Interviewer: The target is a tetratricopeptide repeat protein from Geminicoccus harenae: MAAFQAALLERSHERVPLDWATTQSNLGNVLAALGEREGNTIRLEEAVAAYRNALLEYSRERVPLLDWAATQNNLGIVLHVLGERRSDRKMLEQALVCVSNARAVYVNEARQIHRAPQLDARIAAIEGSLRNLYATP

The starting nanobody, numbered sequentially, is: QVQLVESGGGLVQPGRSLRLSCAASGYDIRFAYLAWYRQAPGKQRELVASIISGGNTNYADSVKGRFTISRDNGKNTVYLQMNSLKPEDTAVYYCNVGDSVYWGQGTQVTVSS

Designer: Every structure and outcome here is a computed prediction, with nothing measured in an assay.

Interviewer: The binder's R30 rests against target L56 and S59, and its I52 against L65, W68 and V105. Is the R30S, I52F variant a stronger binder?

Designer: No, it's predicted to be far weaker, with no reliable binding mode. Either mutation could be responsible, so the starting design remains the parent.

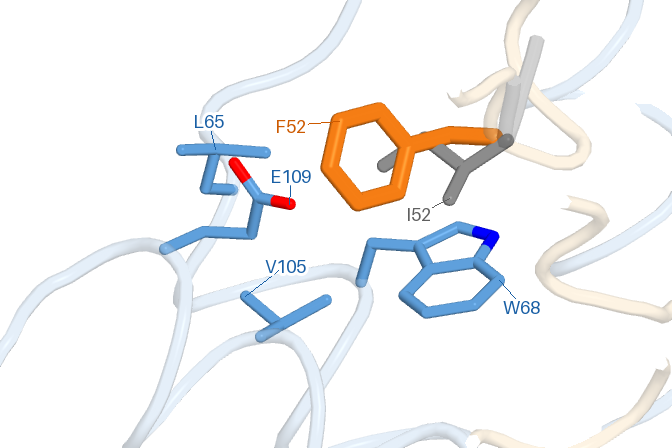
I52F beside target L65, W68, V105 and E109, with the old side chain gray, the new one orange and target residues blue. Here and below, any dashes link polar atoms that lie close in one sampled model; the text goes by what most predictions agree on, which may be fewer bonds.

Interviewer: Binder N58 grazes target E109, while binder D99 contacts A104 and hydrogen-bonds to N108. How does N58K with D99G look for binding?

Designer: Promising: predicted binding improves, and this becomes the parent. K58 lightly touches target N108 and E109, and G99 only brushes A104. Adding positive charge and removing negative charge may suit the surface around acidic E109, though neither mutation can be credited alone.

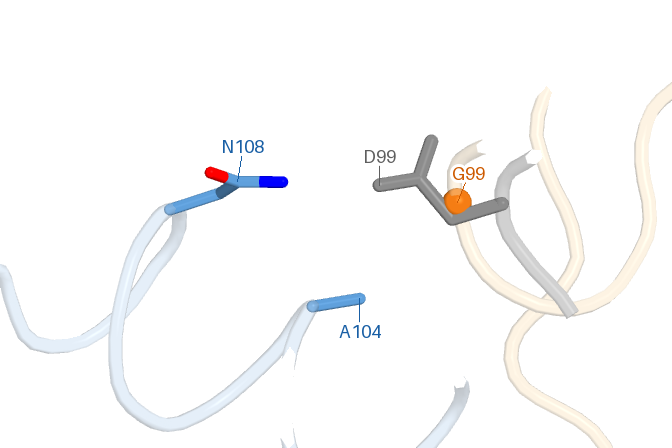
D99G with target A104 and N108.

Interviewer: Binder I52 still sits against target L65, W68 and V105. What's the verdict on I52F alone?

Designer: Favourable: modelled binding improves, so it carries forward. F52 keeps those contacts and reaches target E109, and binder Y33 now meets V105. The larger ring probably fills this hydrophobic patch better. That casts suspicion on R30S earlier, although the parent has changed too.

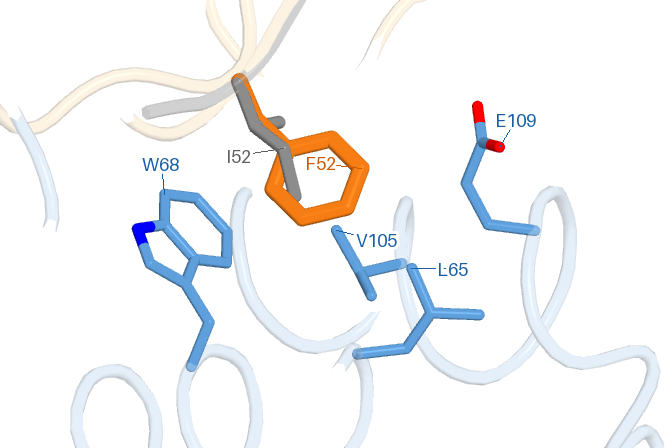
I52F with target L65, W68, V105 and E109.

Interviewer: Binder F31 lies against target L55 and L56, its backbone bonding to Q72 and N101. Binder Y33 touches W68, A104 and V105 and hydrogen-bonds to N101 and E109. Does F31G with Y33R impair binding?

Designer: Yes, predicted binding is severely impaired, and no dependable placement emerges. Removing both rings from CDR1 probably strips away much of the contact surface.

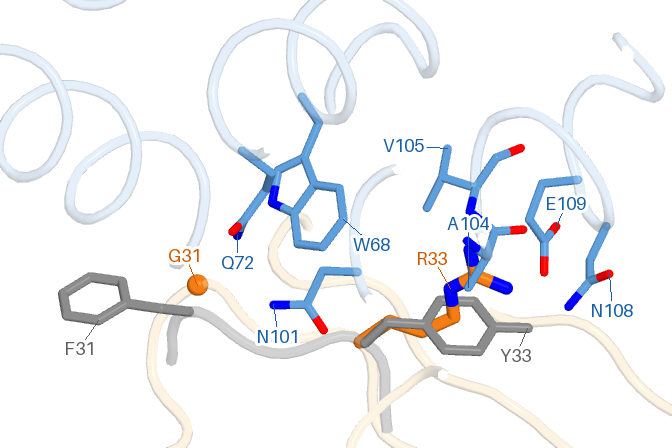
Y33R and F31G laid onto the parent's pose, with target W68, Q72, N101, A104, V105, N108 and E109.

Interviewer: Binder S50 hydrogen-bonds to target E109. Is S50I expected to keep, gain or lose binding?

Designer: It's likely to lose a great deal, and the complex becomes uncertain. Isoleucine cannot supply that bond, and may crowd the carboxylate with nonpolar bulk.

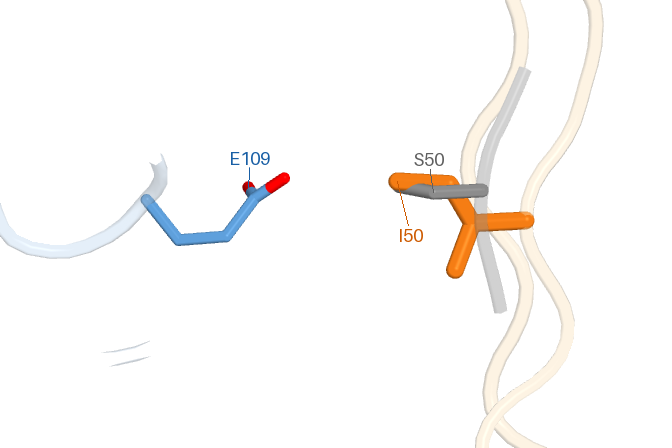
S50I with target E109.

Interviewer: Binder G98, in CDR3, just skims target S100 and N101. Does G98L weaken or strengthen the grip?

Designer: It weakens the predicted grip sharply, leaving no convincing arrangement. There may be no room for a side chain against this helix, or the loop may need glycine's flexibility.

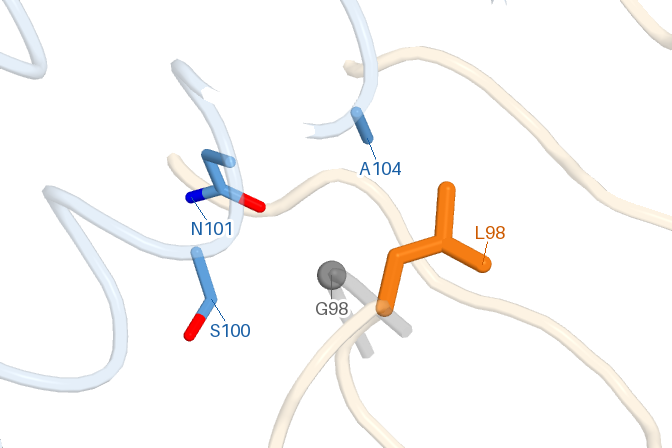
G98L with target S100, N101 and A104.

Interviewer: Back to binder F31, which covers target L55 and L56 and makes backbone bonds to Q72 and N101. Is the F31L variant a stronger binder?

Designer: No, it's modelled as much weaker. L31 retains the leucine contacts and the Q72 bond, but not the N101 bond. Binder G54 also loses its backbone bonds to target Y58 and E61, while binder K58 gains a salt bridge to E109. The broad ring may be what seats both loops.

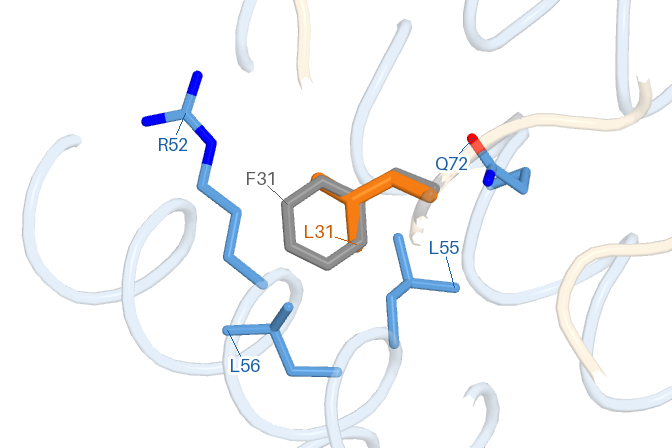
F31L with target R52, L55, L56 and Q72.

Interviewer: Binder Y27 leans on target V97 and hydrogen-bonds to N101. How does Y27D look?

Designer: Very poor; computed binding deteriorates badly, without a trustworthy pose. A short, charged side chain probably makes a poor substitute for a ring beside nonpolar V97.

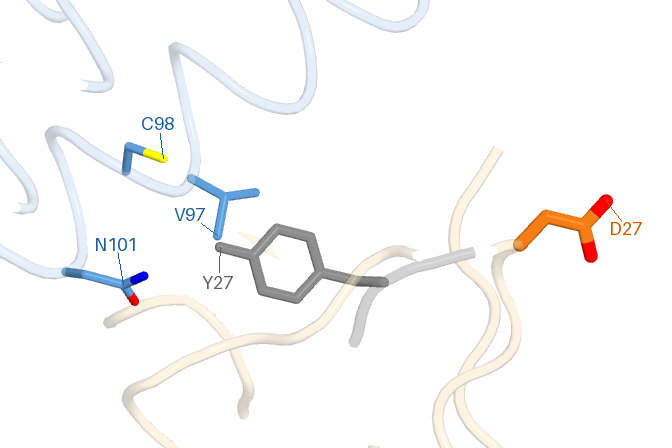
Y27D laid onto the parent's pose, with target V97, C98 and N101.

Interviewer: Binder R30 contacts target L56 and S59. Binder N56 touches R62 and bonds to the V63 backbone. What's the verdict on R30N with N56Y?

Designer: Unfavourable, with weaker predicted binding. Y56 lies along target E61 to V63 and makes a backbone bond to S59, but N30 hardly reaches L56. Binder F31 loses its L55 contact and its N101 bond. The new loop contacts seem not to repay that disturbance, whichever mutation causes it.

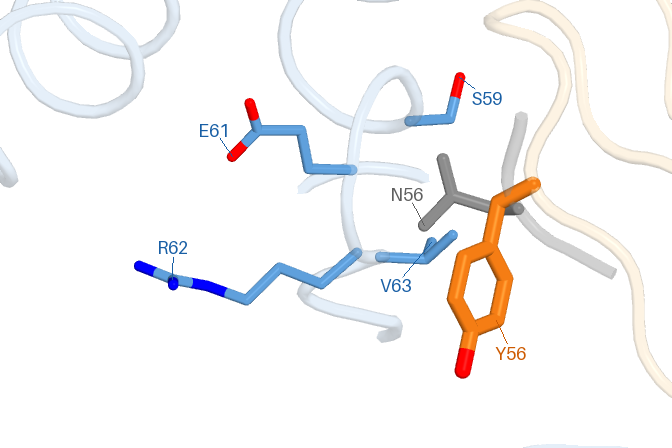
N56Y with target S59, E61, R62 and V63, the parent laid onto the new pose.

Interviewer: Binder F52 meets target L65, W68, V105 and E109, and binder Y102 rests on target V97. Does F52Y with Y102N impair binding?

Designer: No; predicted binding is left intact, and the parent stays. Y52 keeps the same partners, while N102 only grazes V97. Position 52 appears to accept either ring, and the ring at 102 seems dispensable here.

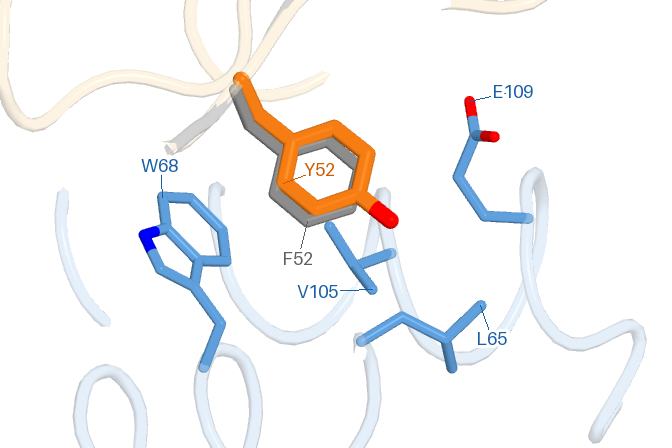
F52Y with target L65, W68, V105 and E109.

Interviewer: Binder N56 sits against target R62 and bonds to the V63 backbone. Should N56K keep, gain or lose binding?

Designer: It's likely to keep it, with no gain to carry forward. K56 gives up those contacts and lies against target L65, while binder S53 gains a bond to the Y58 backbone. The asparagine's contacts look replaceable.

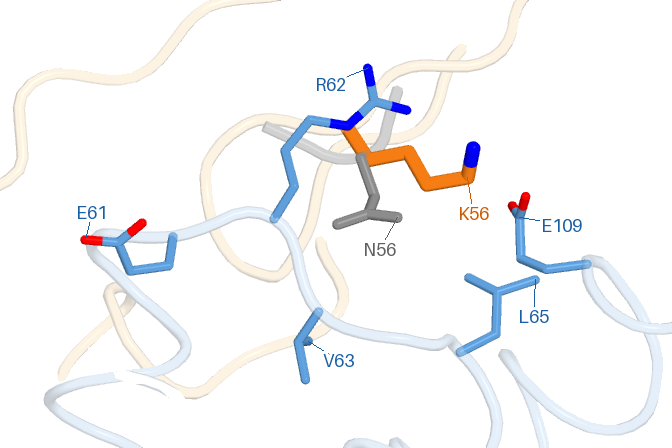
N56K with target E61, R62, V63, L65 and E109.

Interviewer: Binder Y33 spans target W68, N101, A104, V105 and E109. Binder K58 touches E109 and bonds to the N108 backbone. Does Y33T with K58L weaken or strengthen the grip?

Designer: It weakens it greatly in the prediction, and the nanobody sits differently. T33 bonds to target E127, and L58 meets Y134. Both original side chains engaged E109, so losing them together plausibly releases that anchor.

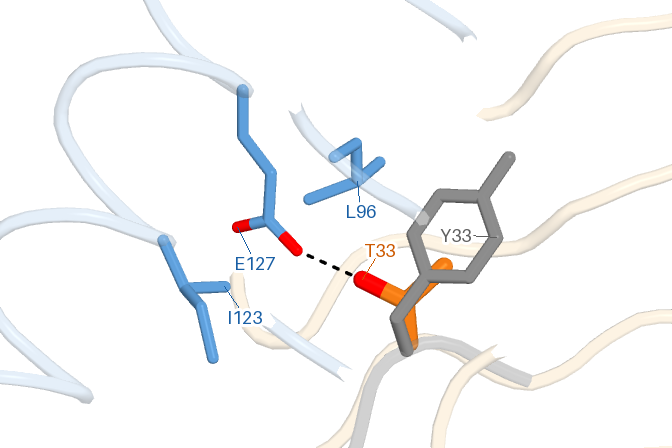
Y33T with target L96, I123 and E127, the parent laid onto the new pose.

Interviewer: The parent has K58 by target N108 and E109, and G98 skimming target S100 and N101. Is the K58F, G98E variant a stronger binder?

Designer: No, it's predicted to be far weaker, and its position is unresolved. Glutamate may crowd position 98, as leucine seemed to, but losing the lysine near E109 could also contribute.

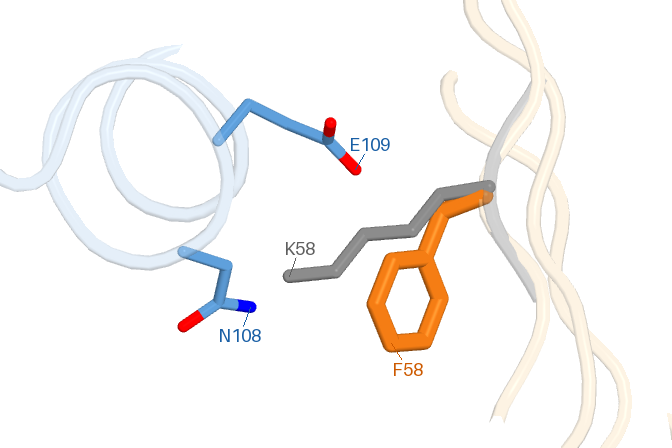
K58F laid onto the parent's pose, with target N108 and E109.

Interviewer: Binder Y27 touches target V97 and bonds to N101, while binder S100 has no consistent partner. How does Y27F with S100K look?

Designer: Promising: computed binding improves, making this the parent. K100 forms a salt bridge with target D120 and lies against R103, despite their like charges. F27 loses the N101 bond and only brushes V97. The salt bridge is a plausible source of the gain, but neither mutation appears alone.

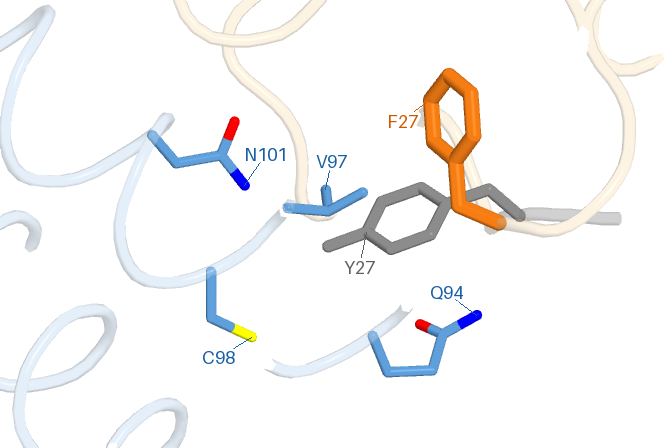
Y27F with target Q94, V97, C98 and N101.

Interviewer: Binder F52 covers target L65, W68, V105 and E109. Binder S53 touches W68 and bonds to the Y58 backbone. What's the verdict on F52L with S53Y?

Designer: Strongly unfavourable, with much weaker predicted binding. L52 retains only E109, while Y53 takes over L65 and W68 and bonds to the V63 backbone. Binder G54 loses its backbone bonds to target Y58 and E61. Moving the ring along by one position seems to unseat CDR2.

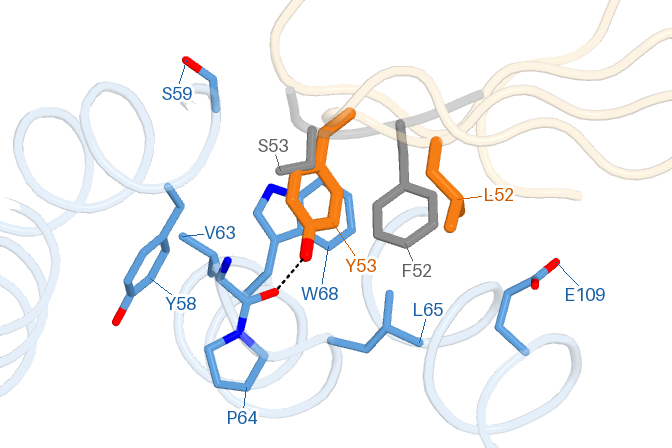
S53Y and F52L with target Y58, S59, V63, P64, L65, W68 and E109.

Interviewer: Binder Y33 lies along target N101, A104 and V105 and bonds to E109, and binder V101 contacts L96. Does Y33N with V101F impair binding?

Designer: Yes, modelled binding is heavily impaired, with no credible complex. Asparagine probably cannot match tyrosine's surface and reach, though extra bulk at 101 might hurt too.

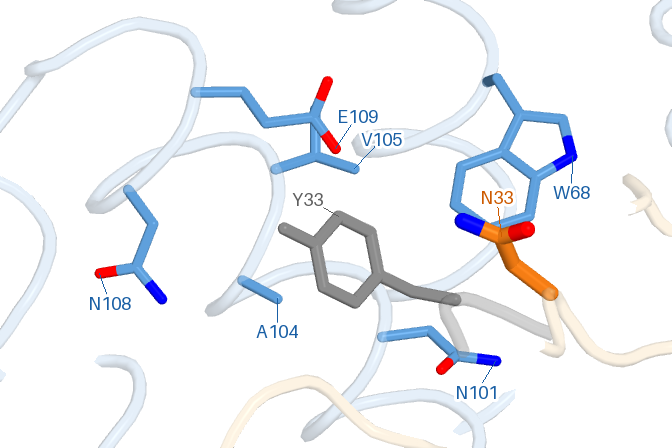
Y33N with target W68, N101, A104, V105, N108 and E109.

Interviewer: Binder G26 grazes target Q94, and binder A32 grazes W68 and N101. Is G26S with A32T expected to keep, gain or lose binding?

Designer: It's likely to keep it, so the parent is unchanged. S26 has no steady partner, and T32 adds just a light touch on target V97. These marginal contacts apparently tolerate small changes.

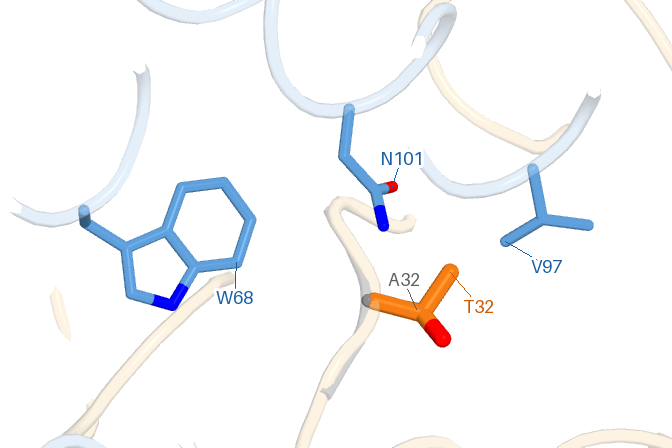
A32T with target W68, V97 and N101.

Interviewer: Binder Y33 again lines target N101, A104 and V105 and bonds to E109, while binder G99 brushes A104. Does Y33H with G99K weaken or strengthen the grip?

Designer: It weakens the predicted grip drastically, and no pose is well supported. Histidine may fall short of E109, or lysine may crowd the helix at A104.

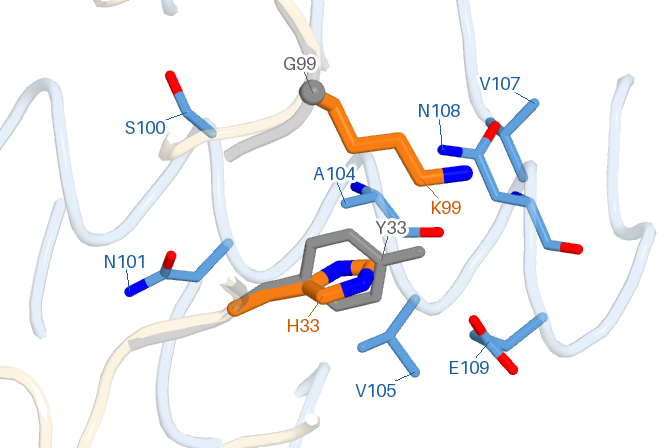
Y33H and G99K laid onto the parent's pose, with target S100, N101, A104, V105, V107, N108 and E109.

Interviewer: Which design comes out best overall?

Designer: The one carrying Y27F, I52F, N58K, D99G and S100K, predicted to bind far better than the start: QVQLVESGGGLVQPGRSLRLSCAASGFDIRFAYLAWYRQAPGKQRELVASIFSGGNTKYADSVKGRFTISRDNGKNTVYLQMNSLKPEDTAVYYCNVGGKVYWGQGTQVTVSS

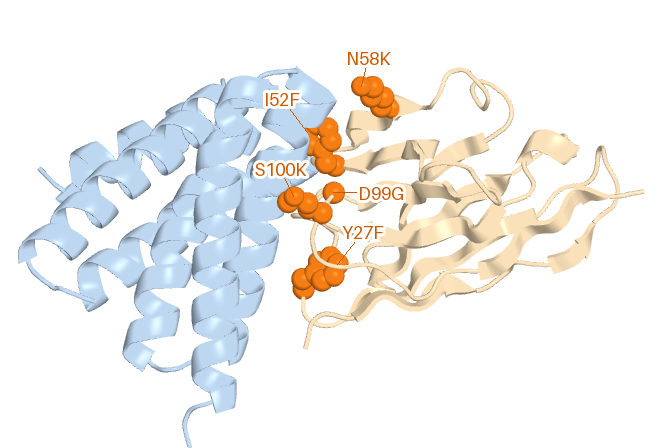
The final complex, with the target pale blue, the binder pale orange and side chains that differ from the start as orange spheres.

Interviewer: What does this target want from a binder?

Designer: The predictions favor aromatic rings on its hydrophobic patches: binder F31 over target L55 and L56, and phenylalanine or tyrosine at 52 over L65, W68 and V105. They favor hydrogen-bond donors for target E109, supplied by binder Y33 and S50. Every variant replacing Y33 fares much worse, though each carries another mutation.

Lysines at binder 58 and 100, near target E109 and D120 respectively, and glycine at 99 all belong to improved pairs. Small residues at binder 53 and 54 appear to let CDR2 bond to the target's backbone at Y58 and E61, while positions 56 and 102 look more forgiving.

The predictions argue against bulk at binder 98, a nonpolar replacement for S50, leucine at 31 and aspartate at 27, and, less certainly, against shortening R30.